A minibinder against a DUF2249 domain

The starting design was a helical minibinder of 78 residues, modelled with its first two helices lying against a DUF2249 domain-containing protein from the Terrabacteria group.

Target sequence: MSENTQTANSSQTASAPVETLDVRTIVPMNRHTLIFQTFDALSNGAAFELVNDHDPKPLYYQFAAEMPGAFTWDYIERGPAVWRVRIGKPTKATLETESGKVG

Starting design: QNPFKDLGISEKEVEDLSPMLKEGVYMQNEYVKEGEKDPKKGLKRLKIHERFYNSLTPKEKKLFKPLFERFKKIILSQ

Backbone model:
């Protein structure tokens, strides 16, 4: 059970820090397991920032196939040296808006 | 040790791949292992990897095609 103790209110949007998972120092074979473990531990509406040494395109397709409509994916930094993607779980309201993505 | 040896992929075949395409090969390795245990899961993984392959630029596809076709053959043989 992953618990963020941060108070969620509108005045904190500029400081809505998410945990950063920097995998550039991790053996490439072990990265996906850790990334999915980090994602699975998120509360609904929470996110983490993946920091990678390349566009994690293969990872995206695995998320899209396994968890359609159940994840968010936002590029924050697009290389060339550093790739940063905010990966999160939708809120209840987002799930209602994206009801057709369950397929 | 070359982690791709079990797939019959040489170090030379991987040497010139971008890091993104190397991630693709790492996924092939994991998917083949999953398919050895559960061929139906392997077939689902093949579909995922095919979508990734189809998203590549023409230059990336040219480099990756031999690796993708070998991976596909292995999955289908399980």
């Amino acid at each position: 059970m992953s618990e963020n103790t941060q108070t969620a209110n509108s005045s904190q949007t500029a400081s809505a820090p998410v945990e950063t998972l920097d995998v550039r120092t991790i053996v490439p074979m072990n990265r996906h397991t850790l990334i999915f473990q980090t994602f699975d531990a998120l509360s609904n509406g929470a996110a983490f920032e993946l920091v990678n040494d390349h566009d994690p395109k293969p990872l995206y397709y695995q998320f899209a196939a396994e968890m359609p409509g159940a994840f968010t994916w936002d590029y924050i930094e697009r290389g060339p040296a550093v790739w940063r993607v905010r990966i999160g779980k939708p809120t209840k309201a987002t799930l209602e808006t994206e009801s057709g993505k369950v397929g | 040790q070359n982690p791709f040896k079990d797939l019959g992929i040489s170090e030379k075949e991987v040497e010139d791949l971008s890091p993104m395409l190397k991630e693709g090969v790492y996924m092939q390795n994991e998917y083949v292992k999953e398919g050895e245990k559960d061929p139906k899961k392997g077939l689902k993984r093949l579909k995922i990897h095919e979508r990734f392959y189809n998203s590549l630029t023409p230059k990336e596809k040219k480099l990756f095609k031999p690796l993708f076709e070998r991976f596909k053959k292995i999955i289908l043989s399980q």

Nothing here was measured: the structures were computed, and the effect of each edit was inferred from the predicted interface.

On the binder's first helix, Glu23 hydrogen-bonded to target His32 and His54. Binder Pro19 and Met20 also lay against that His54, while Tyr26, Met27 and Tyr31 continued the contact face along the helix. On the second helix, Ile48, Arg51, Phe52 and Ser55 gathered around target Tyr61, and Arg45 formed a salt bridge with target Glu66.

The first mutant was I48K, replacing an isoleucine that rested on target Tyr61 and Ala65. Once it was made, the binder was predicted to bind far more loosely. The lysine formed a salt bridge with target Glu66 but left Tyr61, and binder Tyr31 lost its hydrogen bond to target Gln62. The new charge pair apparently could not repay those losses.

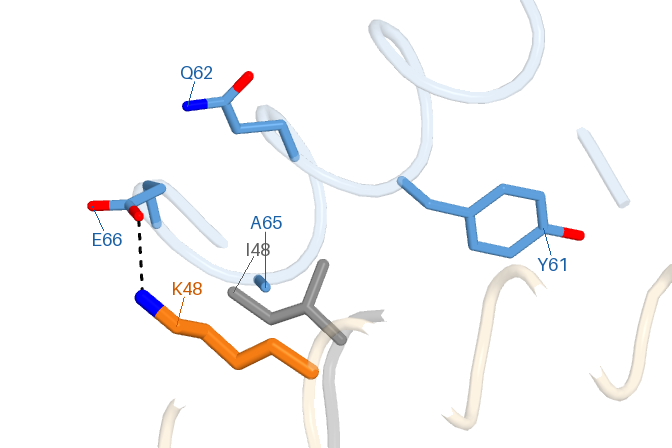
I48K beside target Tyr61, Ala65 and Glu66, with the old side chain gray, the new one orange and target residues blue. Dashes in these pictures mark polar contacts in a single prediction; the text follows the consensus of the predictions, so the two can differ.

E23H and G24T came together, changing the glutamate bonded to target His32 and His54 and a glycine that grazed target Pro58. With these in the binder, predicted affinity fell. His23 leaned on target Pro28 and His54 but made neither hydrogen bond. That loss probably outweighed the new bonds from binder Ser55 to target Lys57 and Tyr61, though the threonine may have contributed.

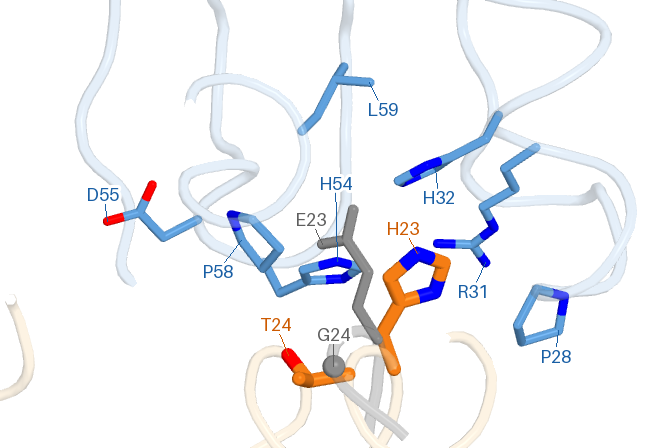
E23H and G24T with target Pro28, His32, His54 and Pro58.

Y26R replaced the tyrosine lying across target Pro28 and Met29. When it was applied, computed binding went down sharply. The arginine only brushed target Pro28, and the bond from binder Tyr31 to target Gln62 disappeared. A charged side chain was presumably a poor cover for this nonpolar patch.

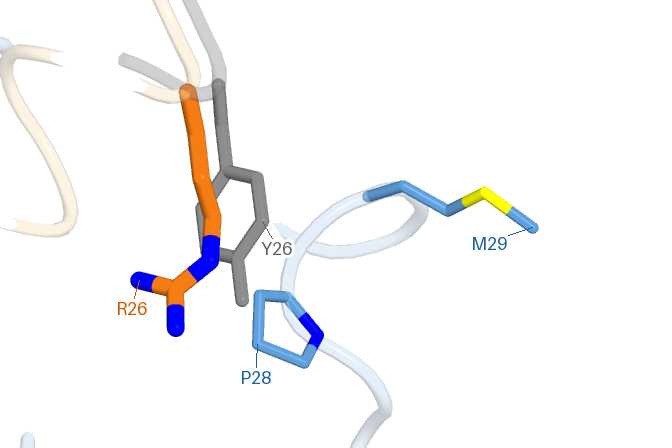
Y26R beside target Pro28 and Met29.

The binder was next changed by Y31F, removing the hydroxyl from the tyrosine bonded to target Gln62, and H49Q, at a second-helix site with no lasting target contact. What followed was a predicted gain in binding, and this mutant became the running best. Phe31 still rested on target Gln62, so the hydrogen bond seemed dispensable, while Gln49 stayed off the interface. Neither edit could be credited alone.

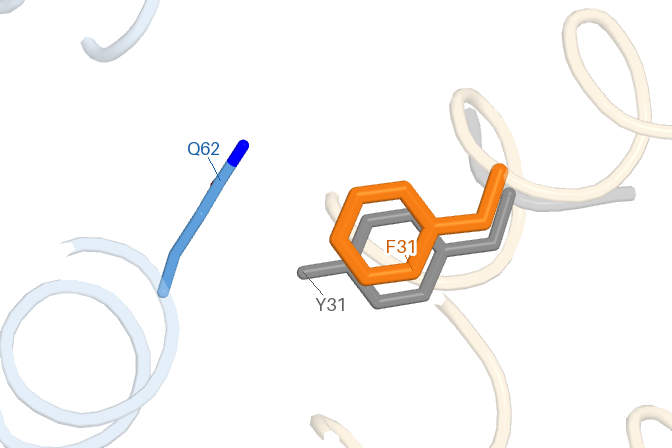
Y31F beside target Gln62.

Q28M altered a first-helix residue that made no consistent contact with the target. With methionine there, the binder was predicted to bind more tightly, and the edit was kept. Met28 did not engage the target either, but binder Glu23 now reached target Pro56, and binder Ser55 gained a hydrogen bond to target Lys57. The effect looked indirect, perhaps a small change in how the helices settled.

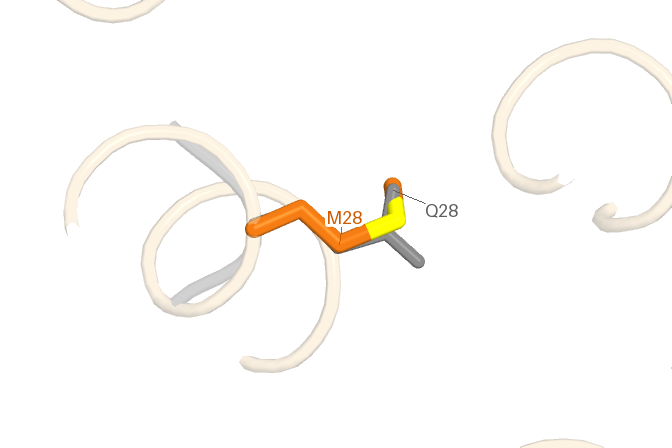
Q28M, with no target residue near enough to be drawn.

E23L and F52A changed the glutamate, by now also bonded to the backbone of target Leu59, and the ring that lay on target Lys57, Pro58 and Tyr61. With both put in, predicted affinity fell steeply, and the binder could no longer be placed reliably. Leucine cannot make the glutamate's hydrogen bonds and alanine cannot fill the ring's space, so either could have been responsible.

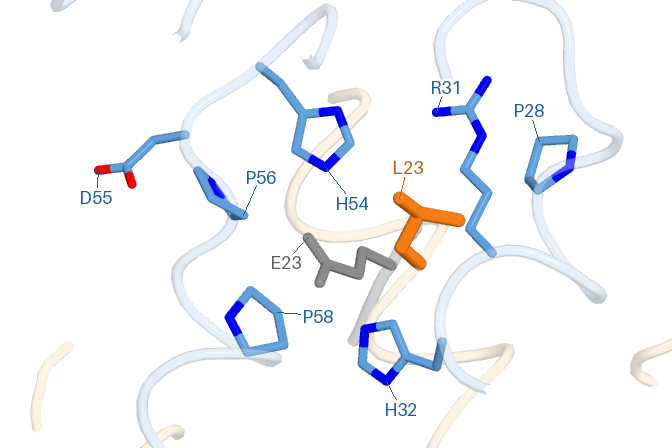
E23L laid onto the earlier design's pose, with target His32, His54, Pro56 and Pro58.

P19I and F31M replaced residues touching target His54 and Gln62, respectively. When they were applied, modelled binding went far down. Ile19 kept its contact, but Met31 found no stable partner. Despite some gains nearby, binder Glu23 lost its hold on target Pro56 and Leu59, and binder Ser55 lost a bond to target Lys57. Exchanging two fairly rigid residues for more flexible ones may have shifted the helix.

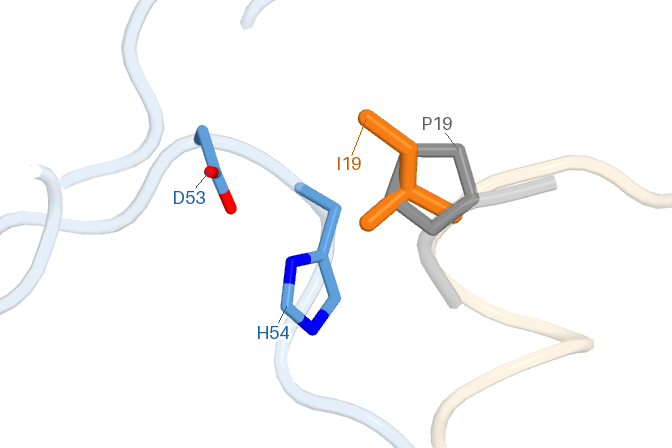
P19I beside target Asp53 and His54.

The next mutant combined M27Q, at a methionine lying on target His32 and Pro58, with K62E, on the third helix and outside the interface. The predicted result was stronger binding, and both edits joined the running best. Gln27 preserved the packing and added hydrogen bonds to target Gln62 and the backbone of target Pro58. An amide with roughly methionine's reach was the likelier explanation, although binder Glu62 was never tested separately.

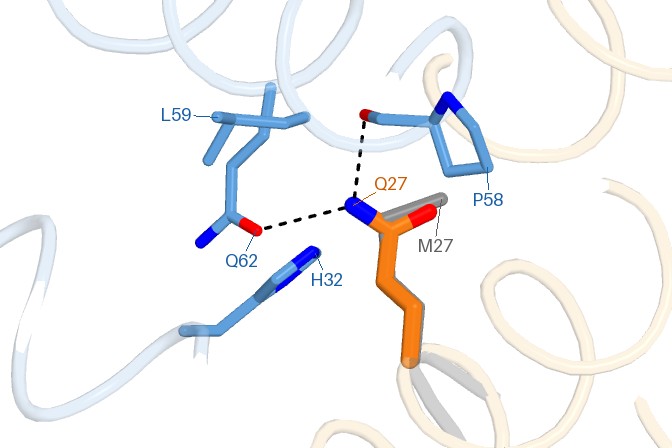
M27Q among target His32, Pro58, Leu59 and Gln62.

F31Q and I48E replaced two hydrophobic residues that both touched target Gln62, the isoleucine also meeting target Tyr61 and Ala65. Carrying them, the binder was expected to bind much more loosely. Gln31 lost its contact, while Glu48 kept the same neighbours. Losing the ring could have been costly, as could setting a carboxylate against a largely nonpolar surface near target Glu66.

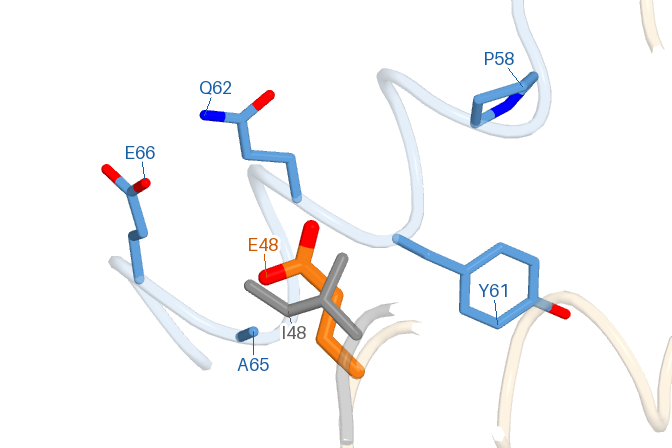
I48E with target Tyr61, Gln62, Ala65 and Glu66.

E23D shortened the glutamate bridging the target histidines, and F52R replaced the ring on target Lys57, Pro58 and Tyr61. With this pair in place, predicted affinity dropped heavily, and no dependable binding arrangement emerged. Aspartate may have been too short for the bridge, and arginine would have brought positive charge close to target Lys57.

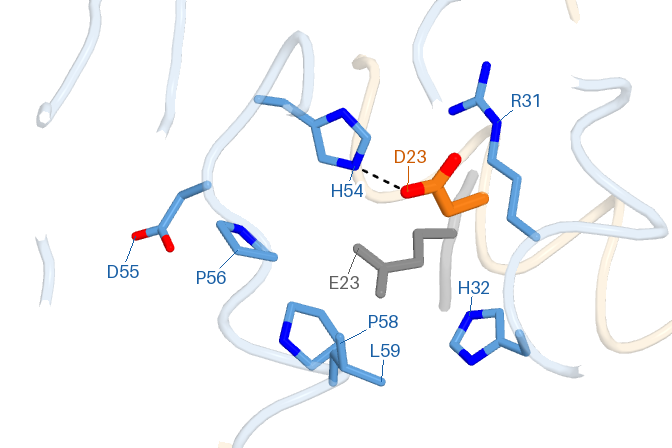
E23D with target His32, His54, Pro58 and Leu59.

E23S and G24M changed that same glutamate and the glycine at the edge of target Pro58. When they were applied, computed binding went down a long way. Ser23 bonded to target His54 but no longer to His32 or Leu59, and Met24 gained almost no contact for its size. Binder Pro3 also lost the contact it had acquired with target Met29. Serine was probably too small to span the site.

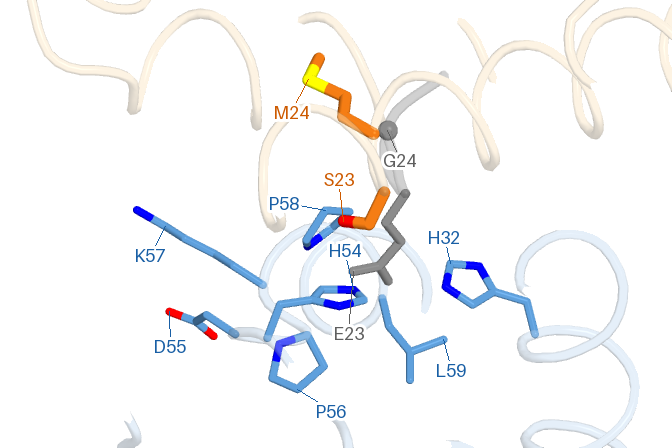
E23S and G24M with target His32, His54, Pro58 and Leu59.

The binder was then changed by Q27W, at the glutamine bonded to target Pro58 and Gln62, and R51K, at the arginine resting on target Tyr61. What followed was a large predicted loss of binding. Trp27 reached target Phe36 but gave up the hydrogen bonds, while Lys51 stayed on target Tyr61. Binder Pro3 and Glu23 also lost contacts, suggesting that the bulky ring disturbed the fit.

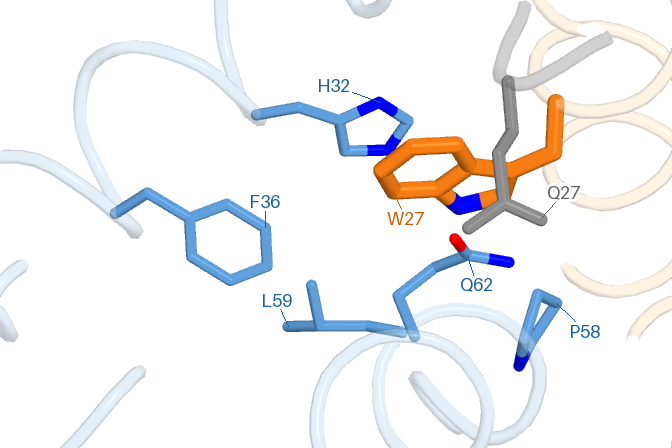
Q27W among target His32, Phe36, Pro58 and Gln62.

M20D replaced a methionine on target His54 and Lys57, and I48F the isoleucine on target Tyr61, Gln62 and Ala65. So altered, the binder was predicted to bind far more weakly. Asp20 only skimmed the target, Phe48 traded target Tyr61 for Glu66, and the backbone hydrogen bond between binder Ser55 and target Lys57 was lost. Poorer packing at either site could account for the result.

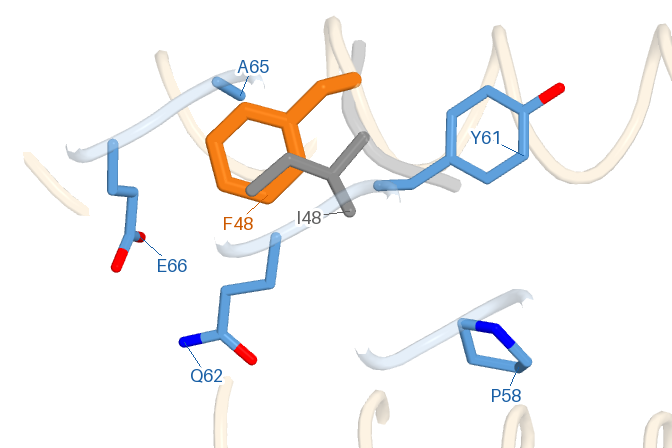
I48F with target Tyr61, Gln62, Ala65 and Glu66.

Y26I exchanged the ring over target Pro28 and Met29 for a branched aliphatic side chain. With it in the binder, predicted affinity roughly held, and the running best kept its tyrosine. Ile26 touched both target residues, so this patch seemed to need nonpolar cover, aromatic or not.

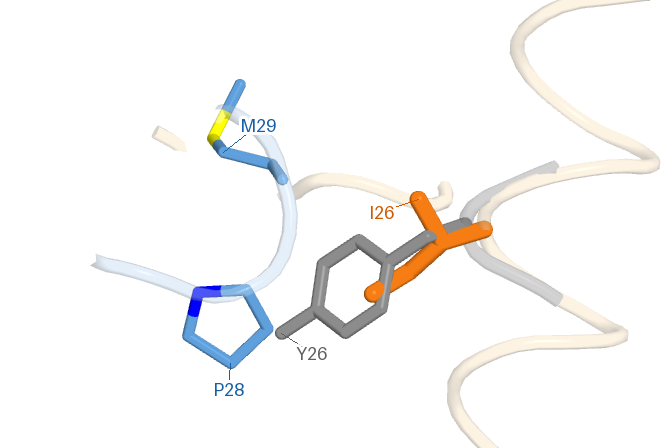
Y26I beside target Pro28 and Met29.

E23R reversed the charge of the residue bonded to target His32, His54 and Leu59. When it was applied, modelled binding went down steeply, and the binder's position became uncertain. Arginine is longer than glutamate and donates hydrogen bonds where the carboxylate accepted them, which probably made it incompatible with this site.

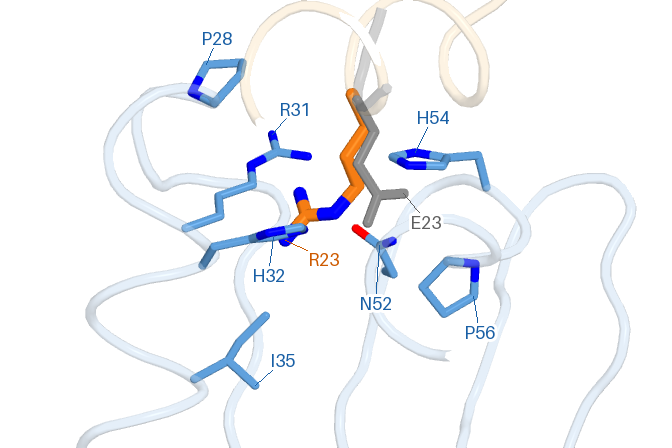
E23R laid onto the earlier design's pose, with target Arg31, His32 and His54.

G24V and Q27I changed the glycine that grazed target Pro58 and the glutamine bonded to target Pro58 and Gln62. The predicted consequence was much weaker binding. Val24 now rested on target Pro58, but Ile27 touched only target His32, and binder Glu23 lost its bond to that histidine. The missing amide was a plausible cause, as was added bulk beside the glutamate.

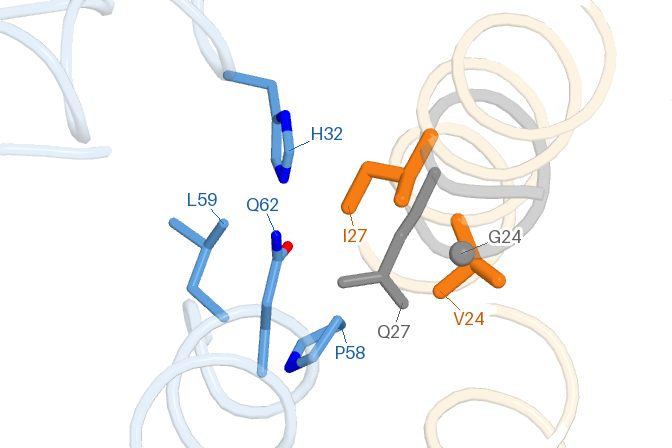
Q27I and G24V with target His32, Pro58, Leu59 and Gln62.

I48V trimmed the isoleucine lying on target Tyr61, Gln62 and Ala65. With valine there, the binder was predicted to bind about as before, and the edit was not kept. Val48 let go of target Ala65 but retained Tyr61 and Gln62, which apparently sufficed for a nonpolar side chain.

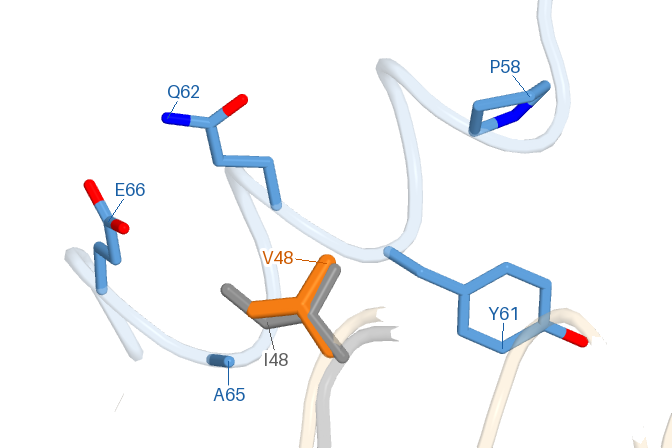
I48V with target Tyr61, Gln62 and Ala65.

The best design overall carried M27Q, Q28M, Y31F, H49Q and K62E. It was predicted to bind far better than the start, through a confidently modelled interface.

Final design: QNPFKDLGISEKEVEDLSPMLKEGVYQMNEFVKEGEKDPKKGLKRLKIQERFYNSLTPKEKELFKPLFERFKKIILSQ

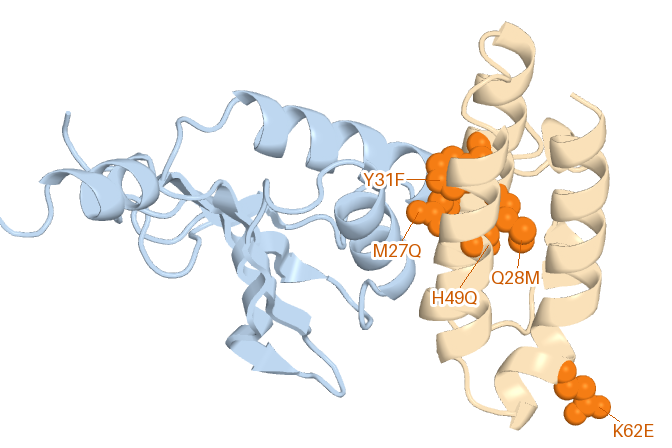
The final complex, with the target pale blue, the binder pale orange and the side chains changed from the start as orange spheres.

Taken together, the predictions favored glutamate at binder position 23, long enough to link target His32, His54 and the Leu59 backbone. Every mutant lacking it did worse, although only arginine was tried alone. They also favored glutamine at 27, packing and hydrogen-bonding around target Pro58 and Gln62. Around this polar centre they preferred nonpolar contacts: tyrosine or isoleucine at 26 over target Pro28 and Met29, and isoleucine or valine at 48 against target Tyr61. Binder Met28 helped, apparently indirectly. The case for binder Pro19, Met20, Gly24, Phe31, Arg51 and Phe52 was less certain, resting on paired edits. The predictions argued against charge at binder positions 26 and 48 and, more tentatively, against charge at 20 or 52, bulk at 24, and hydrophobic replacements for the amide at 27.